# Designing a minibinder against an Asgard VCBS repeat-containing protein

## The starting interface

We begin with a 63-residue minibinder lying against a VCBS repeat-containing protein from the Asgard group, possibly a single domain of it.

Target: MVQGVSAVSSRFQVTIENAYYADVDGDGQEDDVIIEYLCEVTEGYKSPSKTDFYFTLTLPSGAQLLAMVTLVGKFDTIRIRLTWFDSAWESGWYNVLIDALAFGGSVYGYTTDSYDFDPPTGSGTGDPHIKVTVL

Starting design: MKKKFREFVFKPLSEEEEKDLEKALKRIDEYDKEVEKELEKVGPDEIVIFAYLIPKIKGLKLQ

Folding the sequences together gives this model.
Amino acid sequence: MVQGVSAVSSRFQVTIENAYYADVDGDGQEDDVIIEYLCEVTEGYKSPSKTDFYFTLTLPSGAQLLAMVTLVGKFDTIRIRLTWFDSAWESGWYNVLIDALAFGGSVYGYTTDSYDFDPPTGSGTGDPHIKVTVL
Amino acid sequence: MKKKFREFVFKPLSEEEEKDLEKALKRIDEYDKEVEKELEKVGPDEIVIFAYLIPKIKGLKLQ
């Protein structure tokens, strides 16, 4: 393909593989958002040394929650779960957007992905916090 | 080759810190300094992951 070098870098990609909600802490409320995503360096390219992932979770009302995950170190492929506790308190469409910025001593590139999902009736407290896990 | 992973989640800003821009910026600067320290030290077989929740403006009414 002659086109793969638009504003979005072809040197690495993020893919949201799943976004859903669950009752992670077992308290009977399914108000936690789980985002599982893949980040991969395109074969033939050197890995960045630092990669920033900016997450924007947009609730049905338009309210937005923001989080950041920073990877320090080199990788070929990494799969990450972001658990966003107490973030799904509204009913309707949610959107998660990842903006990823990679650096290798200078800005290496930018890539992005987004994912729409529709959780059940929202009922949580709306006091979010996060946990990150490598899969 | 198997990578070693270490995950660090910074505590969210307190309600007081969220209301005070200077305190909030100072906490973010501290986060950035910790990231820079790991950039200088991380080995070829390591990945260190930092995470934090960027404060939402809870209950803020735009006037």
């Amino acid at each position: 393909m002659v086109q793969g070098v638009s504003a979005v870098s072809s040197r690495f990609q993020v893919t949201i593989e799943n976004a859903y909600y669950a009752d992670v802490d077992g308290d009977g409320q399914e108000d936690d958002v789980i985002i599982e995503y893949l980040c991969e360096v395109t074969e033939g390219y050197k890995s960045p040394s630092k990669t920033d992932f900016y997450f924007t979770l947009t609730l049905p009302s338009g309210a937005q929650l923001l989080a950041m995950v920073t990877l320090v170190g080199k990788f070929d492929t990494i799969r990450i779960r972001l658990t966003w506790f107490d973030s799904a308190w509204e009913s309707g469409w949610y959107n998660v957007l990842i903006d990823a910025l990679a650096f290798g001593g200078s800005v290496y590139g930018y890539t992005t992905d987004s994912y729409d999902f529709d959780p059940p009736t929202g009922s949580g407290t709306g006091d979010p916090h996060i946990k990150v896990t490598v899969l | 080759m198997k990578k070693k992973f270490r995950e660090f989640v910074f505590k969210p800003l307190s309600e007081e810190e969220e209301k005070d821009l200077e305190k909030a910026l100072k906490r973010i600067d501290e986060y950035d300094k910790e990231v820079e320290k790991e950039l200088e030290k991380v080995g070829p077989d390591e990945i260190v992951i930092f995470a934090y929740l960027i404060p939402k403006i809870k209950g803020l009414k735009l006037q």

The binder's second strand pairs with the target's L66–V72 strand through backbone hydrogen bonds. Its first strand meets target I78, V132 and V134, while its second helix covers target S49, K50, T70 and V72. Every structure and binding effect here is computed, not measured. Each candidate adds substitutions to the parent sequence, the best design so far.

## The helix and the paired strand

The first candidate, Y31→F with L39→H, is predicted to weaken binding. Without its hydroxyl, binder residue 31 loses the hydrogen bond to target T70 and rests on M68. H39 gains a hydrogen bond to target S49 but leaves K50. Either loss could matter.

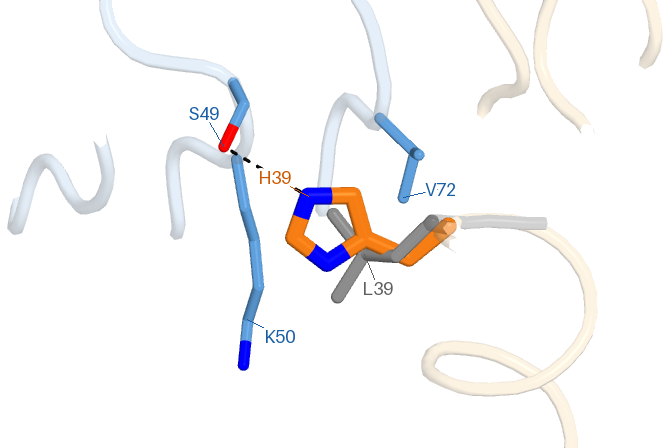
L39→H beside target S49, K50 and V72, with the old side chain gray, the new one orange and the target blue. These views use one predicted model apiece and draw its polar contacts as dashes; the text follows the consensus of the predictions, so the two can differ.

With E46→Y and I54→V, computed binding goes down sharply, and the binder cannot be placed reliably. E46 only grazes target V72–K74, but I54 lies against L66, A67 and M68, which a shorter valine may cover less well.

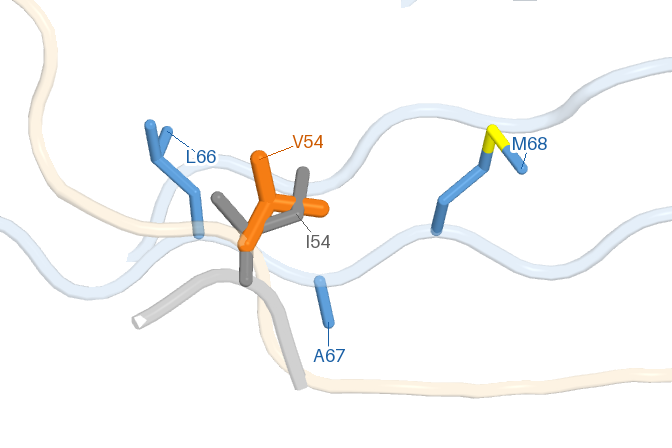
I54→V with target L66, A67 and M68.

E38→D with I49→V gives a much poorer predicted binder, again without a trustworthy pose. E38 is marginal to the interface, whereas I49 touches target L71 and V132. Trimming that hydrophobic side chain is the likelier cause, though it is not tested alone.

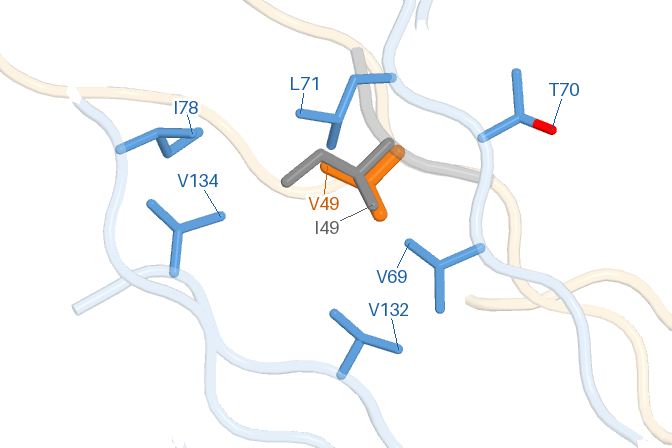
I49→V with target L71, I78, V132 and V134.

Under F50→K and L53→I, the modelled interface deteriorates. K50 keeps the binder's backbone bond to target T70 but loses the ring's contact with V72. I53 retains target W84 and I130 and trades P128 for H129. The pose also shifts, bringing the helix to target F103 and G105, so blame is hard to assign.

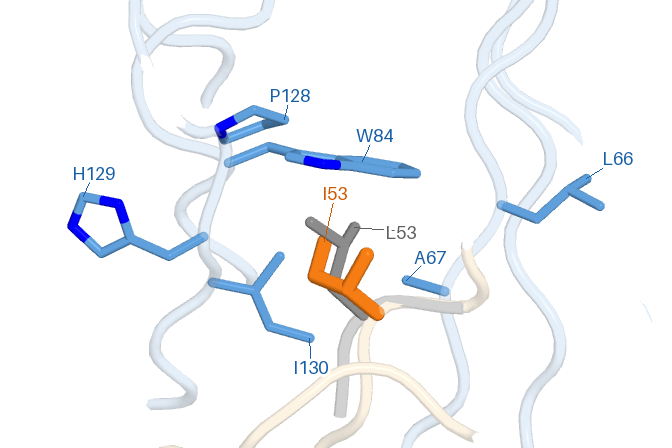
L53→I with target W84, P128, H129 and I130.

## The strands facing target I130–V134

F5→H with A51→G is predicted to diminish binding greatly, leaving the placement uncertain. Histidine is more polar than the ring that meets target I78 and V134. A51 only brushes the target, but glycine's flexibility may loosen the binder's pairing strand.

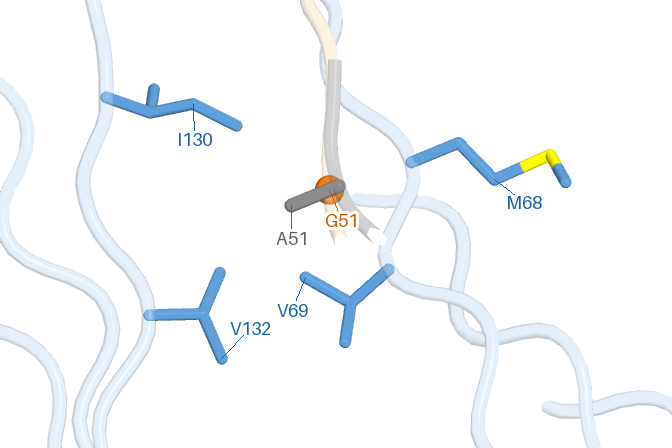
A51→G with target M68, V69, I130 and V132.

Next come E7→D and Y31→T, and computed binding goes down steeply, with no dependable pose. Both side chains shorten, so they may fall short of the parent's contacts, E7 with target V132 and Y31 with target T70.

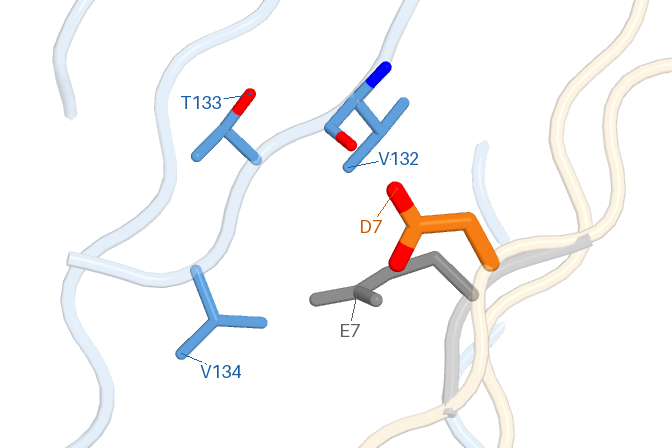
E7→D with target V132, T133 and V134.

V9→T with E34→A is predicted to strengthen binding. Binder residue 9 skims target I130 before and after, and residue 34 makes no lasting target contact. Elsewhere, Y31 gains a hydrogen bond to the backbone of target T70, while Y52 loses side-chain contact with M68. Alanine may favor the helix, but the contacts offer no direct explanation. This becomes the parent sequence.

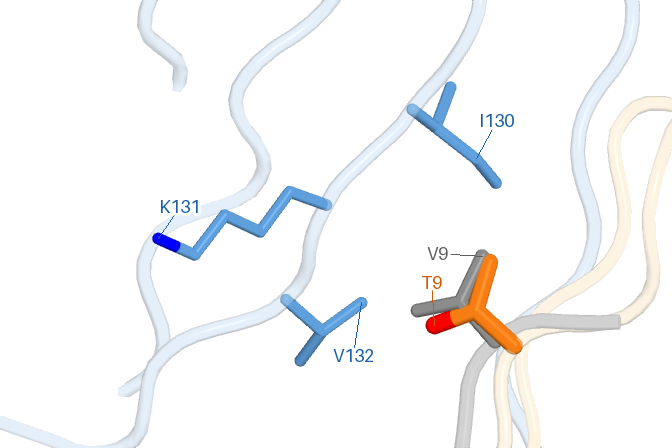
V9→T with target I130, K131 and V132.

With E7→Y and Y52→F, the modelled interface improves. In this parent E7 hardly reaches target V132. Tyrosine stretches along V132, T133 and V134 and hydrogen-bonds to the V134 backbone. F52 keeps the backbone pairing with target M68 and adds side-chain contact. Both rings plausibly suit these largely nonpolar surfaces, and both are carried forward.

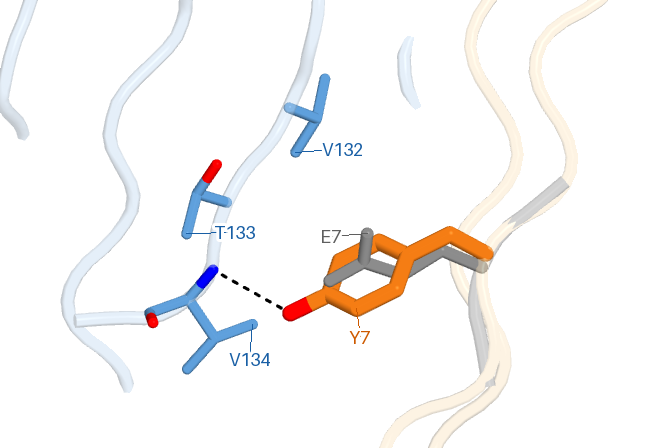
E7→Y with target V132, T133 and V134.

## Around the target's L66–K74 stretch

M1→F with Y31→V makes a poorer predicted binder. Residue 1 stays clear of the target either way. Y31 touches target M68 and T70 and hydrogen-bonds to T70, including its backbone. Valine keeps none of this, which probably explains the decline.

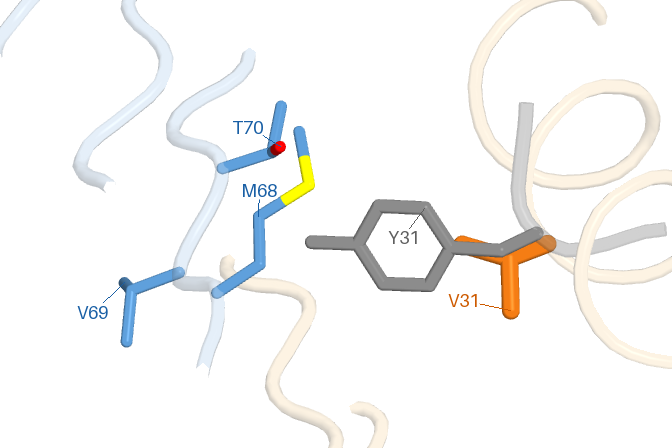
Y31→V with target M68, V69 and T70.

Computed binding goes down heavily with F5→W and A51→L, and no reliable pose emerges. In the parent, F5 meets target V134 and A51 sits against I130 and V132. Both replacements are bulkier and may crowd the strands apart.

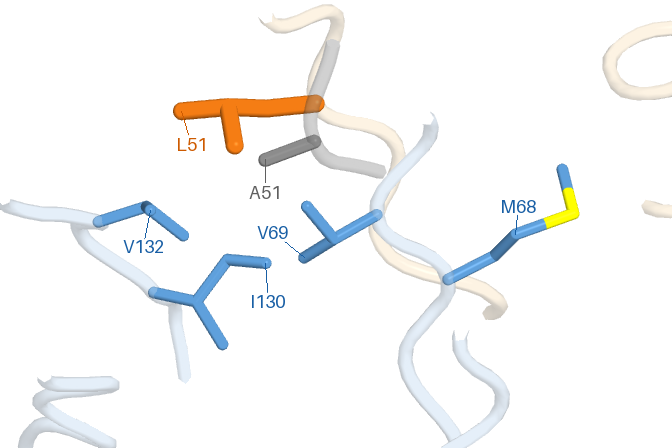
A51→L with target M68, V69, I130 and V132.

V48→N with A51→E is predicted to weaken binding severely, again leaving the pose unresolved. V48 pairs with the backbone of target V72, and asparagine is less suited to a strand. Glutamate would bring bulk and charge to nonpolar target I130 and V132.

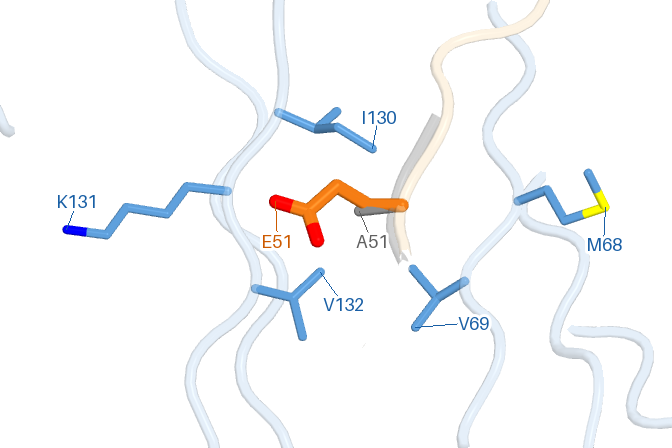
A51→E with target M68, V69, I130 and V132.

I47→Y with L62→I is predicted to diminish binding. Tyrosine extends the contact from target G73 to L71 and K74, hydrogen-bonding to the K74 backbone. However, binder V42 loses target G73, and I62 keeps target Y54 but drops L66. The losses may outweigh the gains.

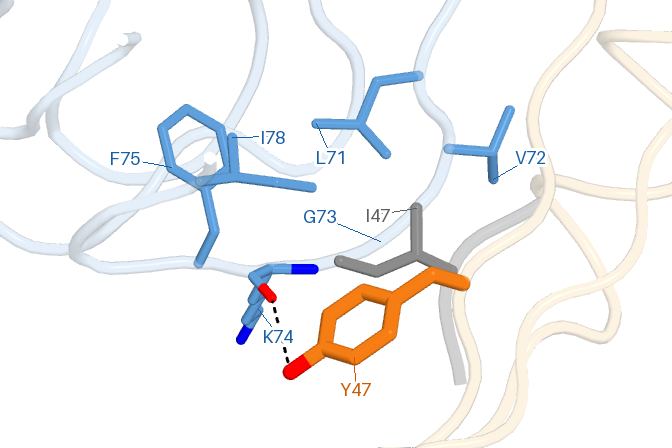
I47→Y with target L71, G73 and K74.

V48→Y and I49→T yield a far poorer predicted binder whose position is uncertain. Tyrosine adds bulk where the binder pairs with target V72. Threonine is smaller and more polar than I49, and so probably a worse match for target L71, V132 and V134.

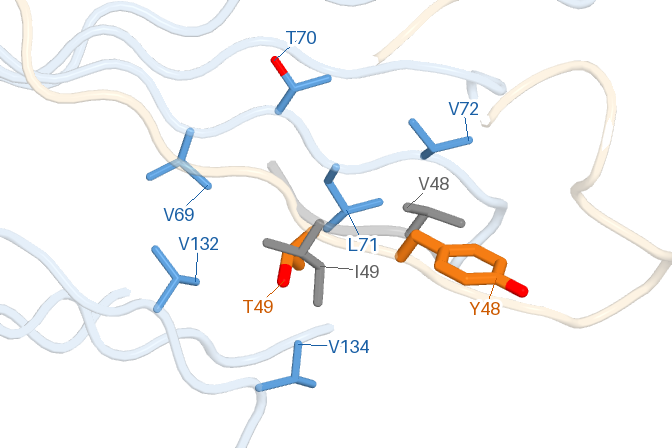
V48→Y and I49→T with target L71, V72, V132 and V134.

The modelled interface deteriorates with Y31→L and I54→F. Leucine keeps target M68 but gives up T70, hydrogen bonds included. F54 preserves the backbone bond to target L66 and widens its contact from M68 to L66 and A67. Suspicion falls on residue 31, since each candidate that replaces this tyrosine fares worse.

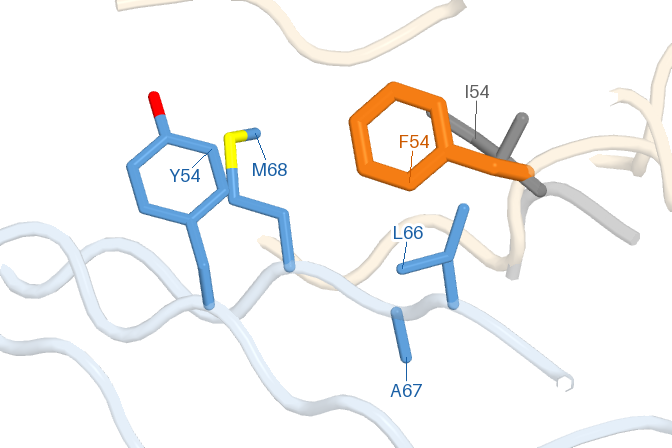
I54→F with target L66, A67 and M68.

## The ends of the strands

T9→V with K58→P leaves computed binding essentially unchanged, and the parent sequence stays. Residue 9 still only skims target I130, and residue 58 remains off the interface. This hints that the earlier gain owes little to T9, though the proline could mask an effect.

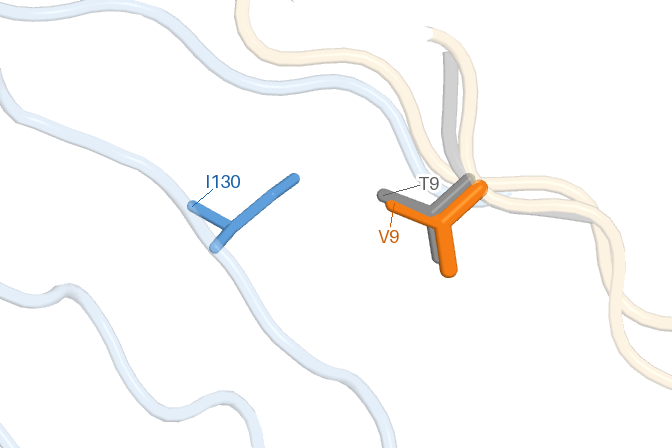
T9→V with target I130.

With I47→H and F50→M, computed binding goes down markedly. Like tyrosine, H47 reaches target L71 and K74 and bonds to the K74 backbone, while binder V42 again loses G73. M50 stays paired with target T70 but loses V72, as lysine did. Binder A51 and L53 also lose target V132 and H129, respectively, suggesting a less well seated strand.

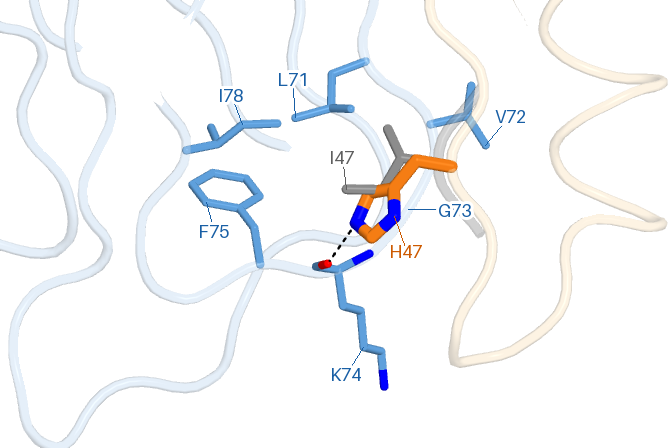
I47→H with target L71, G73 and K74.

F5→Y with D32→R is predicted to boost binding. Y5 keeps the ring's contact with target V134. R32 lightly touches target Y54, where aspartate had no lasting contact, and binder K56 gains a hydrogen bond to target Q64. These modest changes do not reveal which substitution helps. Both are kept.

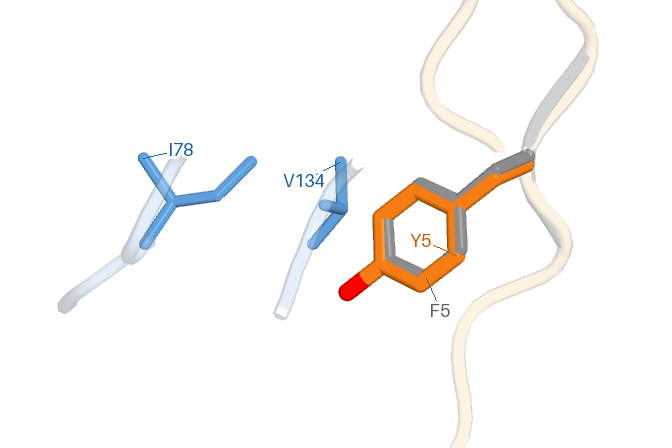
F5→Y with target I78 and V134.

## The whole interface

That candidate is the best overall, a far better predicted binder than the start, with a confidently modelled interface. It carries F5→Y, E7→Y, V9→T, D32→R, E34→A and Y52→F.

Final design: MKKKYRYFTFKPLSEEEEKDLEKALKRIDEYRKAVEKELEKVGPDEIVIFAFLIPKIKGLKLQ

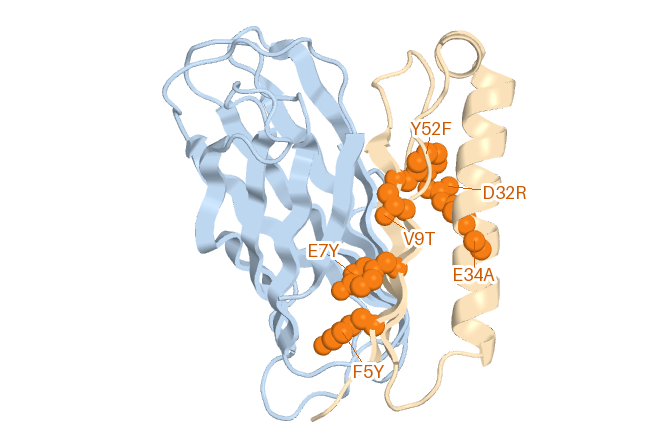
The final complex, with the target pale blue, the binder pale orange and the side chains that differ from the start as orange spheres.

What does this target want? Substitutions come in pairs, so preferences at single positions are inferences. The predictions favor a binder strand paired with target L66, M68, T70 and V72 and lined with hydrophobic side chains. I49 serves target L71, V132 and V134, F50 covers V72, F52 and I54 meet M68, and L53 reaches W84 and I130. Binder position 51 seems to need alanine's small size.

Beside that strand, the predictions favor a tyrosine at binder position 7 along target V132–V134, and tyrosine or phenylalanine at 5. On the helix they favor Y31, whose length and hydroxyl suit target T70, and L39 over target S49 and V72.

They disfavor replacing Y31, shrinking I49, removing the ring at 50, and putting glycine, bulk or charge at 51. Rings at 47 also accompany weaker predicted binding despite their added hydrogen bond, so a new contact is best weighed against what the rest of the interface loses.